Side-chain replacements in a minibinder against a phage tail assembly chaperone

The target was a phage tail assembly chaperone from Lactobacillales.

Target sequence: MTIKINTKLLGIKGPIEIKPTVGLTEEATNIMIEMLESEVQSDNYSKDKDIDEENLSEEERQKIEQDNLKKMLEEAKKSQATLNHMLDFIGTTLKLTEAQFKKVKNTISENELGQYIAYLVQRIQGMSEEQIKLNQEVEIKKRKEQDSKK

Starting binder sequence: SRRRQRVHLFGLLMLALQALRLAFRNAGSGGRARFERAKEMGRELIGFLRQFQRTGEIAPELFDLIEEWQRVFSDYRDEFRVQLRALQ

Backbone model:
Amino acid sequence: MTIKINTKLLGIKGPIEIKPTVGLTEEATNIMIEMLESEVQSDNYSKDKDIDEENLSEEERQKIEQDNLKKMLEEAKKSQATLNHMLDFIGTTLKLTEAQFKKVKNTISENELGQYIAYLVQRIQGMSEEQIKLNQEVEIKKRKEQDSKK
Amino acid sequence: SRRRQRVHLFGLLMLALQALRLAFRNAGSGGRARFERAKEMGRELIGFLRQFQRTGEIAPELFDLIEEWQRVFSDYRDEFRVQLRALQ
Repeated sequence: MTIKINTKLLGIKGPIEIKPTVGLTEEATNIMIEMLESEVQSDNYSKDKDIDEENLSEEERQKIEQDNLKKMLEEAKKSQATLNHMLDFIGTTLKLTEAQFKKVKNTISENELGQYIAYLVQRIQGMSEEQIKLNQEVEIKKRKEQDSKK
Repeated sequence: SRRRQRVHLFGLLMLALQALRLAFRNAGSGGRARFERAKEMGRELIGFLRQFQRTGEIAPELFDLIEEWQRVFSDYRDEFRVQLRALQ
């Protein structure tokens, strides 16, 4: 059994038919886990230390700064790997040509990529276009209500 | 059916992700404890997702976790209730 996938957000011709195999469903779950891990591990790298910086030597202060920079670089690398994984998942799942994949990669924003992955994963897991649209409308309404309250 | 259960389980998981993201956007100084609790609950949910991935079975403890999600994220209470009832 195949399902039709909307490709409008990608800027390519569609819809595209895919077969949600056991392997594809498993990979979609892995992408969702990766998204959740990113959310639960999201932190500021500001200094939340009890350390009095005036008691630190210049060497100690530079070590702490280097450690903080290293952590920021490691998180940026992991974030980039997740974005690349999302793009590869789209290309593989939709069987995009190299030209189509390049077009998507060069035109989709990070925000749009996250939105599209959420859509694609839900479709693979068996949710209908209508259910996904309704859920998105509910989310937008809740966000607007909170913004009105500040 | 098992296919129906999968759809509603995934619906619950997407709602949890949305609730977590909304809590993050609204985390002011007054919401830090709630935000940290949400992250802990998210890690527990990941654990149940991996268990489901390995076994194909929905662990009953997941329903207790989702009920806690309803209490912590009251903005999504009705949406969680709908999915929970469909799973039962």

All structures here were predicted, and every binding outcome was computed from their interfaces rather than measured.

The first candidate was L20V, and its predicted outcome was a much more stable complex. In the binder's first helix, leucine had rested against target E39, whereas valine only brushed target L36, E39 and V40. Elsewhere, binder Y76 settled against target E139 and formed a hydrogen bond to it, so the shorter side chain may have let the binder seat better. L20V was carried forward into the reference, the best design so far, on which each new candidate was built and against which it was judged.

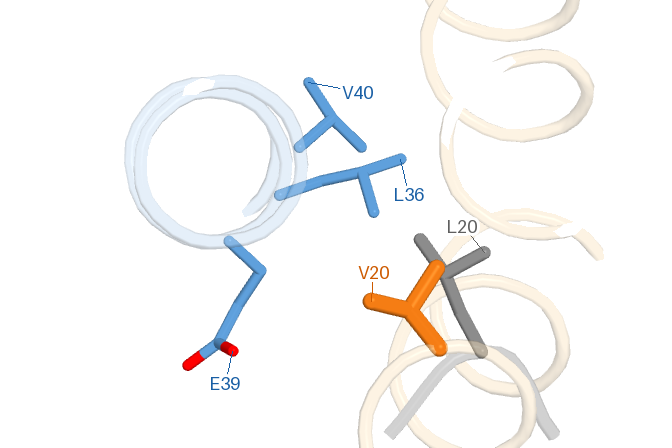
L20V beside target L36, E39 and V40, with the old side chain gray, the new one orange and target residues blue. Dashes in these pictures mark polar contacts in a single prediction; the text counts only contacts that most of the models share.

What L13Y did to predicted binding was reduce it sharply. The leucine, also in helix 1, had lain against the hydrophobic target residues M32, I33 and L36. Tyrosine hydrogen-bonded to the backbone of target M32 but gave up I33, and the binder shifted. The larger, polar-tipped ring probably fitted this patch poorly.

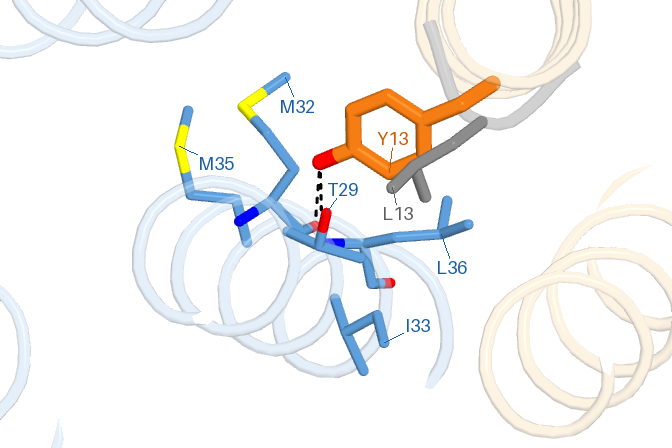
L13Y among target T29, M32, I33, M35 and L36.

When L17I+Y76I was introduced, modelled binding weakened greatly. Binder L17 in helix 1 had contacted target L36 and E39, while isoleucine met M32 and L36. In a binder loop, I76 kept none of the tyrosine's hold on target E139 and K142. The binder also docked differently, and the damage could not be assigned to either replacement alone.

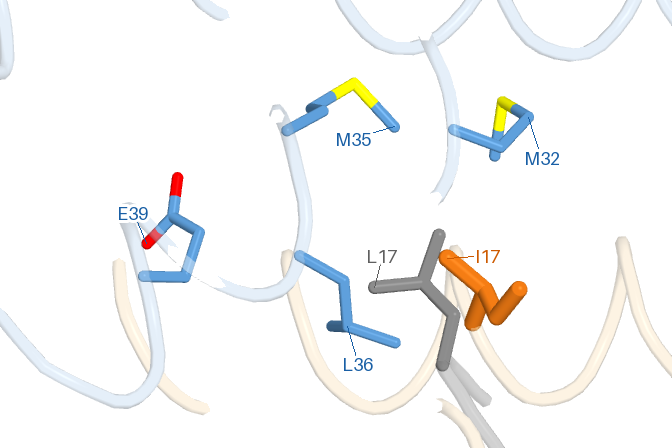
L17I with target M32, M35, L36 and E39.

Placed in the reference, Y76H seemed highly unfavorable to predicted binding. Histidine lost the hydrogen bond to target E139 and only grazed K142, while binder Q18 and L22 came away from target E139 and Q146, respectively. A smaller ring apparently could not supply both the broad face of tyrosine and the reach of its hydroxyl.

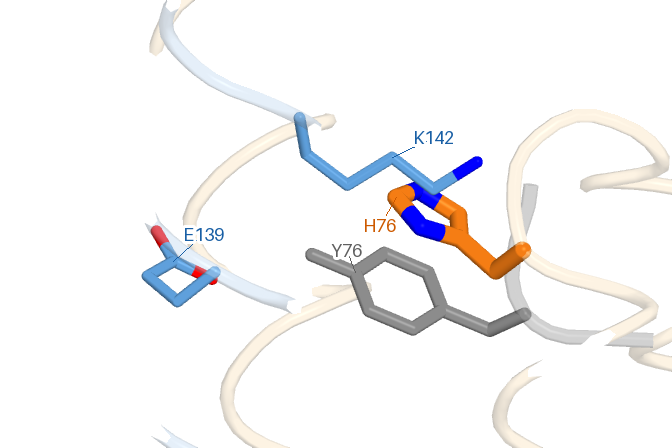
Y76H beside target E139 and K142.

Applied to helix 2 of the binder, E36Y+Q53N was predicted to be very detrimental. Y36 reached target K47, where the glutamate had lacked a lasting partner, and N53 kept the hydrogen bond to target N30 while adding contact with T29. However, binder L13 lost target I33 and binder Y76 lost target E139. The local gains may have cost a better fit elsewhere, though this pair did not show which replacement was responsible.

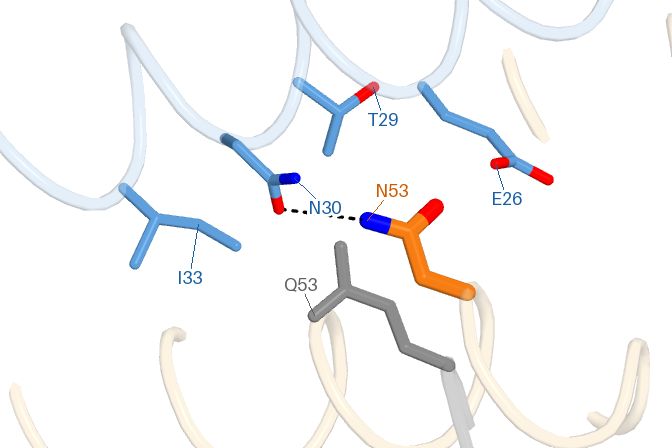
Q53N with target E26, T29, N30 and I33.

The computed outcome of F10Y was a strongly destabilized complex. From helix 1, phenylalanine had bridged target M32 and the helical stretch carrying V121, Q122 and Q125. Tyrosine retained only Q125. The added hydroxyl was probably hard to accommodate in a partly hydrophobic site, where it would need both room and a hydrogen-bond partner.

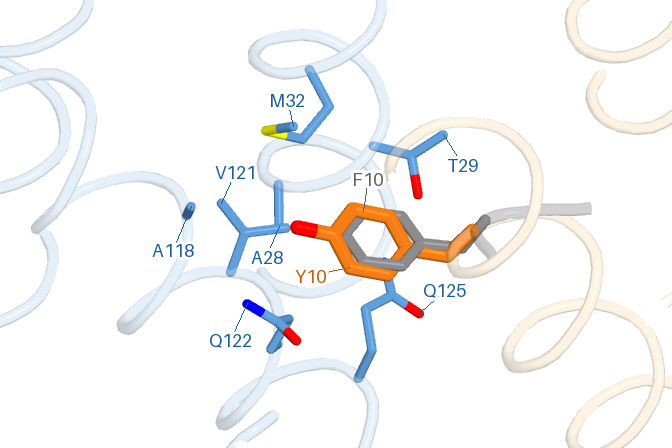
F10Y among target residues including M32, V121, Q122 and Q125.

Relative to the reference, L22M greatly reduced predicted binding. Binder L22, late in helix 1, had leaned on target Q146 and hydrogen-bonded to it through its own backbone. Methionine touched both target R143 and Q146, but that bond disappeared, and binder Y76 parted from target E139. The longer, more flexible chain may have disturbed the alignment along this target helix.

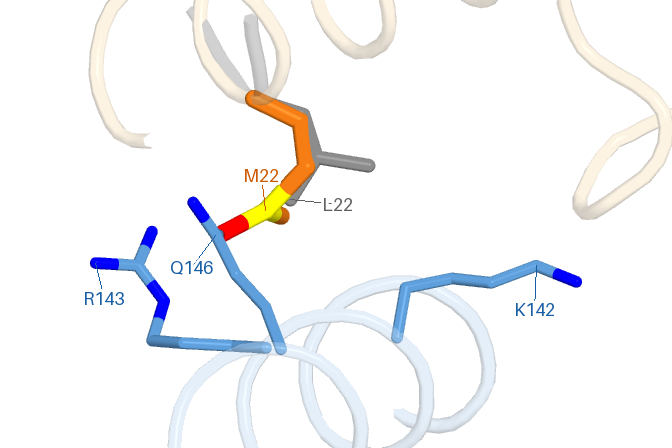
L22M beside target K142, R143 and Q146.

With R6E introduced, modelled binding improved. Arginine near the start of helix 1 had only skimmed target T25, and glutamate made no persistent contact, although binder R32 now lay against target Y45. Removing positive charge from an arginine-rich stretch might have helped the helix, but the contacts gave no clear explanation. The reference became L20V+R6E.

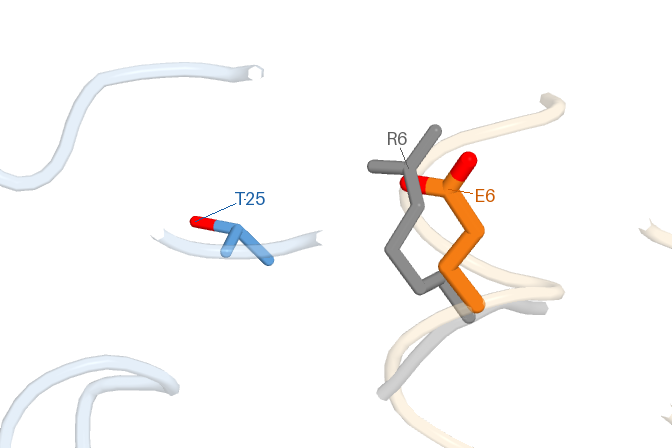
R6E near target T25.

In the new reference, R32Y appeared very unfavorable to computed binding. The helix 2 arginine had combined its contact on target Y45 with a salt bridge to target D48, and tyrosine kept neither. Binder L22 also left target R143 and Q146. A neutral, rigid ring was presumably a poor substitute for a long cation facing an aspartate.

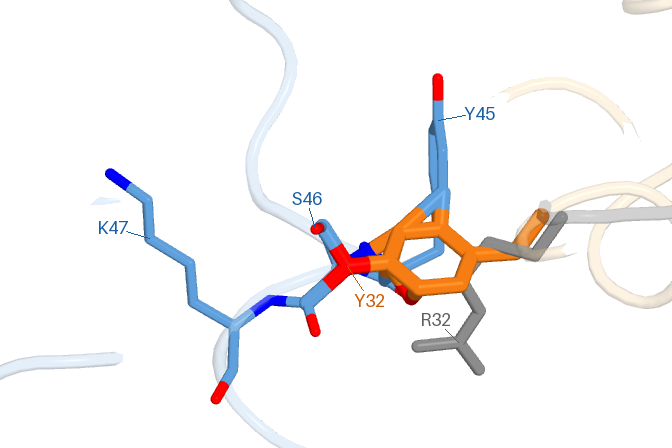
R32Y near target Y45, S46 and K47, with the old binder laid onto the new pose.

N26Y+D75L was predicted to be severely detrimental to binding. Binder N26 in helix 1 had hydrogen-bonded to target Q146 and K150, and the binder's loop residue D75 to Q146 and, through its backbone, to target K142. The candidate could not be placed reliably on the target, so its contacts were unknown. Losing short polar side chains was a plausible cause, but their effects could not be separated.

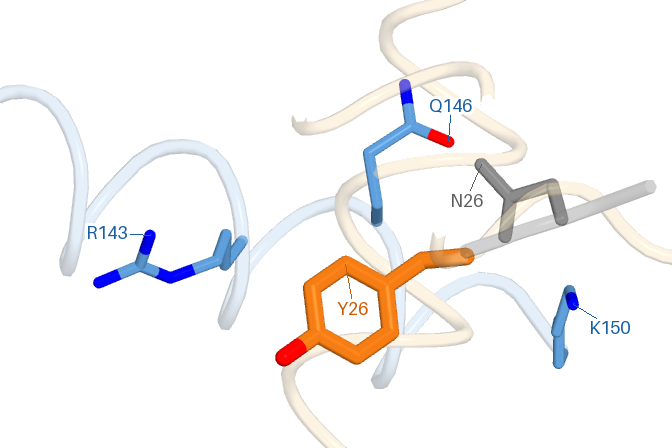
N26Y near target R143, Q146 and K150, with the variant laid onto the earlier design's pose.

For I46Y, the predicted outcome was a far less stable complex. Isoleucine in helix 2 had fitted against target I33, L36 and E37. With tyrosine there was no trustworthy docking arrangement to inspect, so it remains an inference that the ring was too bulky for this closely apposed pair of helices.

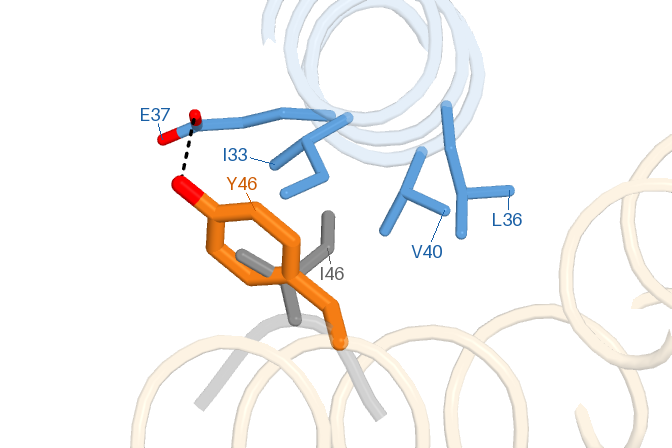
I46Y with target I33, L36, E37 and V40.

What F35M did was lower modelled binding substantially. The helix 2 phenylalanine had rested on target Y45, whereas methionine found no regular partner. The binder moved, and its L13 lost target I33 and L36. The contact between aromatic rings may have helped hold the binder's orientation.

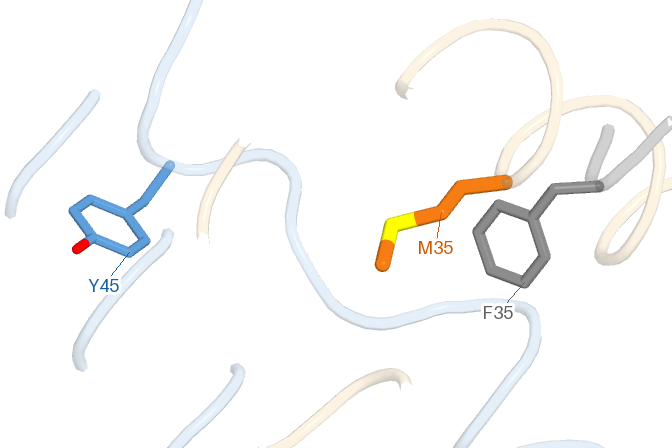
F35M beside target Y45.

When Q53N was introduced by itself, predicted binding became much weaker. Glutamine had hydrogen-bonded to target N30, while asparagine, a methylene shorter, made only glancing contact with target T29, N30 and I33. Asparagine had kept that bond in E36Y+Q53N and still fared badly, so glutamine's advantage may lie in reaching N30 without compromising the fit elsewhere.

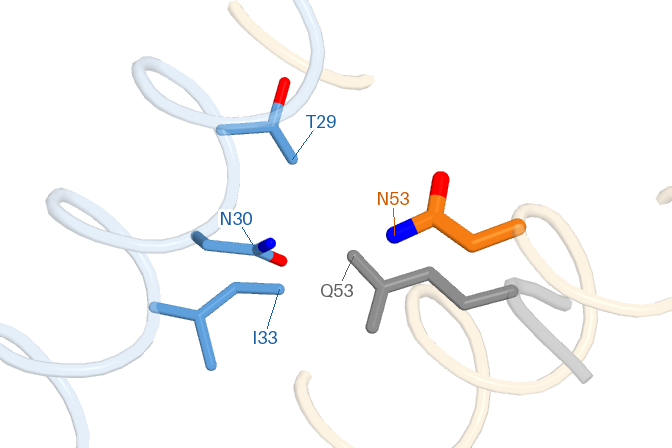
Q53N beside target T29, N30 and I33.

L22E+N26Y seemed unfavorable to binding in the prediction. Binder E22 hydrogen-bonded to target Q146 but lacked leucine's contact with R143, and Y26 traded the asparagine's hydrogen bonds for a light touch on target D147 and K150. Binder R25 also lost its salt bridge to D147. This polar network appeared to loosen, though either replacement could have been responsible.

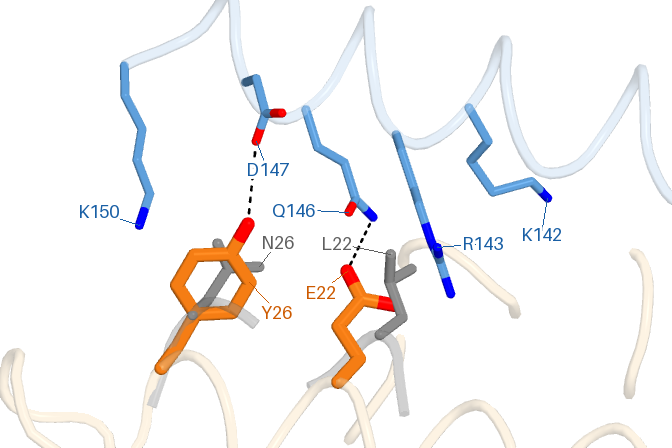
L22E+N26Y with target K142, R143, Q146, D147 and K150.

Applied near the binder's N terminus, R3Y was predicted to be strongly detrimental. Neither side chain held a consistent contact with the target. Farther away, binder N26 lost its hydrogen bond to target K150 and binder R32 slipped off target Y45, but nothing local explained so large an effect.

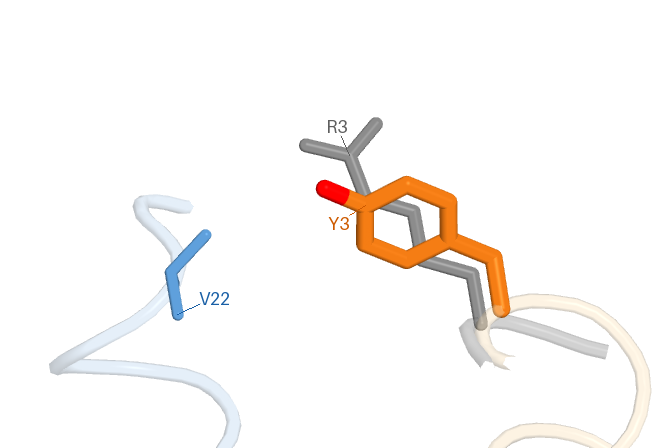
R3Y with target V22.

The modelled outcome of F35W was a large loss of complex stability. Tryptophan kept the phenylalanine's contact with target Y45 and spread onto D43 and N44, while binder L22 and Y76 lost their close fit to target R143 and E139, respectively. Together with F35M, this suggested a preference for an aromatic ring of modest size, even when a bigger one touched more of the target.

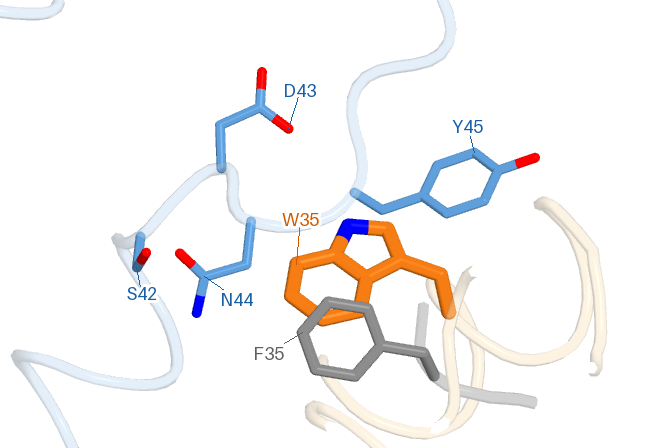
F35W beside target S42, D43, N44 and Y45.

Compared with the reference, G42A reduced predicted binding. Glycine in helix 2 had scarcely met target L36 and V40, and the new methyl group sat against L36. Binder N26 lost its hydrogen bond to target K150, and binder R32 moved off target Y45. Alanine usually favors a helix, but here it may have acted as a wedge between the proteins.

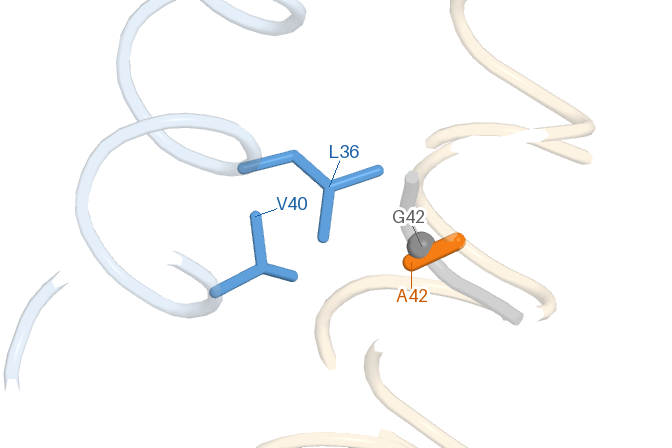
G42A beside target L36 and V40.

Once R50K was introduced, computed binding fell steeply. Lysine in helix 2 preserved both the contact with target I33 and the salt bridge to E37. Yet the binder shifted, its L13 losing target I33 and its L22 losing target Q146. Charge alone was apparently insufficient, and arginine's length and flat guanidinium group may have set a better geometry.

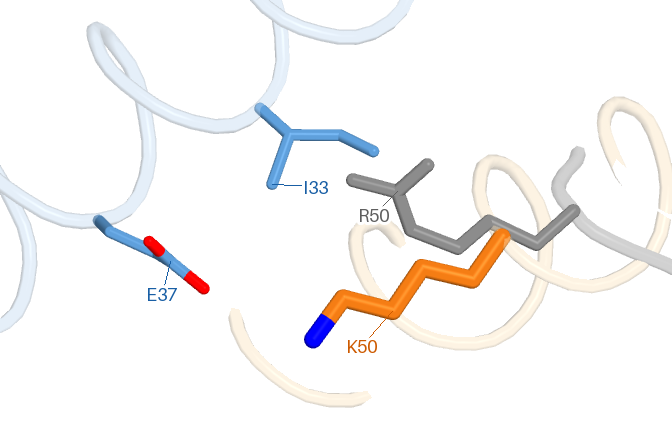
R50K near target I33 and E37, with the old binder laid onto the new pose.

Placed in the reference, G11R+L49V appeared favorable to predicted binding. In helix 1, R11 just reached target M127, where glycine had made no lasting contact. In helix 2, leucine's firm contact with target I33 gave way to valine's light touch on T29 and I33. Binder R3 gained target T25 and a hydrogen bond to the backbone of target I124, and binder E6 hydrogen-bonded to T25. These gains may have outweighed the looser fit of binder L13 and Y76 at target L36 and E139, though neither replacement could be credited alone. Both were kept.

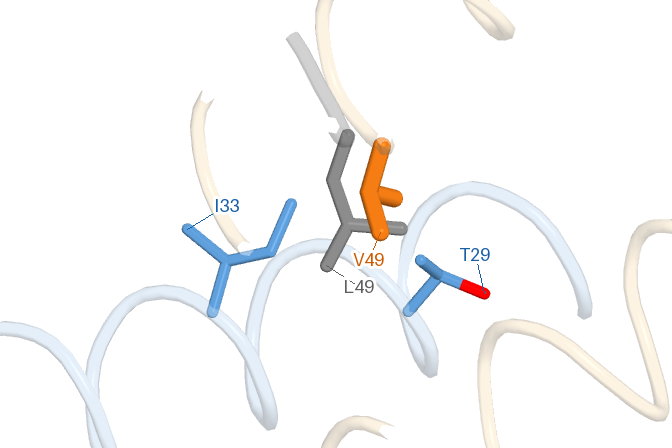
L49V beside target T29 and I33.

The best design overall was R6E+G11R+L20V+L49V, which had a confidently modelled interface and was predicted to bind far better than the start.

Final binder sequence: SRRRQEVHLFRLLMLALQAVRLAFRNAGSGGRARFERAKEMGRELIGFVRQFQRTGEIAPELFDLIEEWQRVFSDYRDEFRVQLRALQ

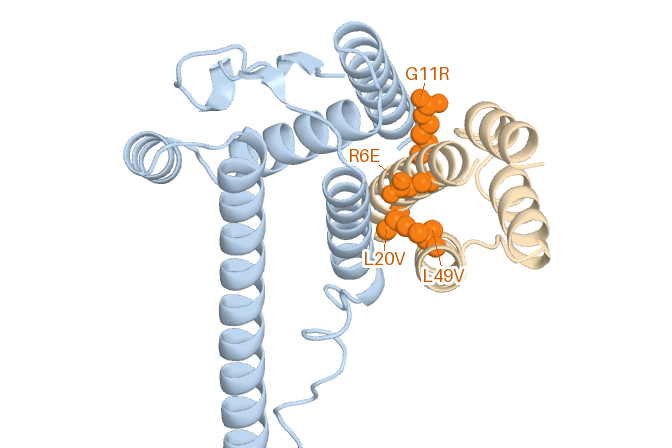
The whole final complex, with the target pale blue, the binder pale orange and side chains that differ from the start as orange spheres.

Taken together, the predictions favored a closely sized hydrophobic face against target M32, I33, M35 and L36, supplied by binder F10, L13, M14, A16, L17 and I46, with F10 and M14 also reaching target Q122. Around it they favored long polar side chains: binder R21 and R50 for salt bridges to target E39 and E37, binder R43 for the backbone of target V40, and binder Q53 for target N30. Along the target helix from E139 to D147, binder Y76 provided a ring and a hydroxyl, supported by binder Q18, L22, R25, N26, D75 and E79. At the binder's N terminus, the charged R3 and E6 ended up against target T25.

Small side chains were preferred at binder positions 20 and 42, valine and glycine respectively, while valine at 49 was tested only alongside arginine at 11. The predictions argued against tyrosine at binder positions 3, 10, 13, 32 and 46, against methionine at 22, and against exchanging F35 for methionine or tryptophan. They also disfavored shortening binder R50, Q53 or Y76, where similar chemistry with less reach gave much weaker predicted binding.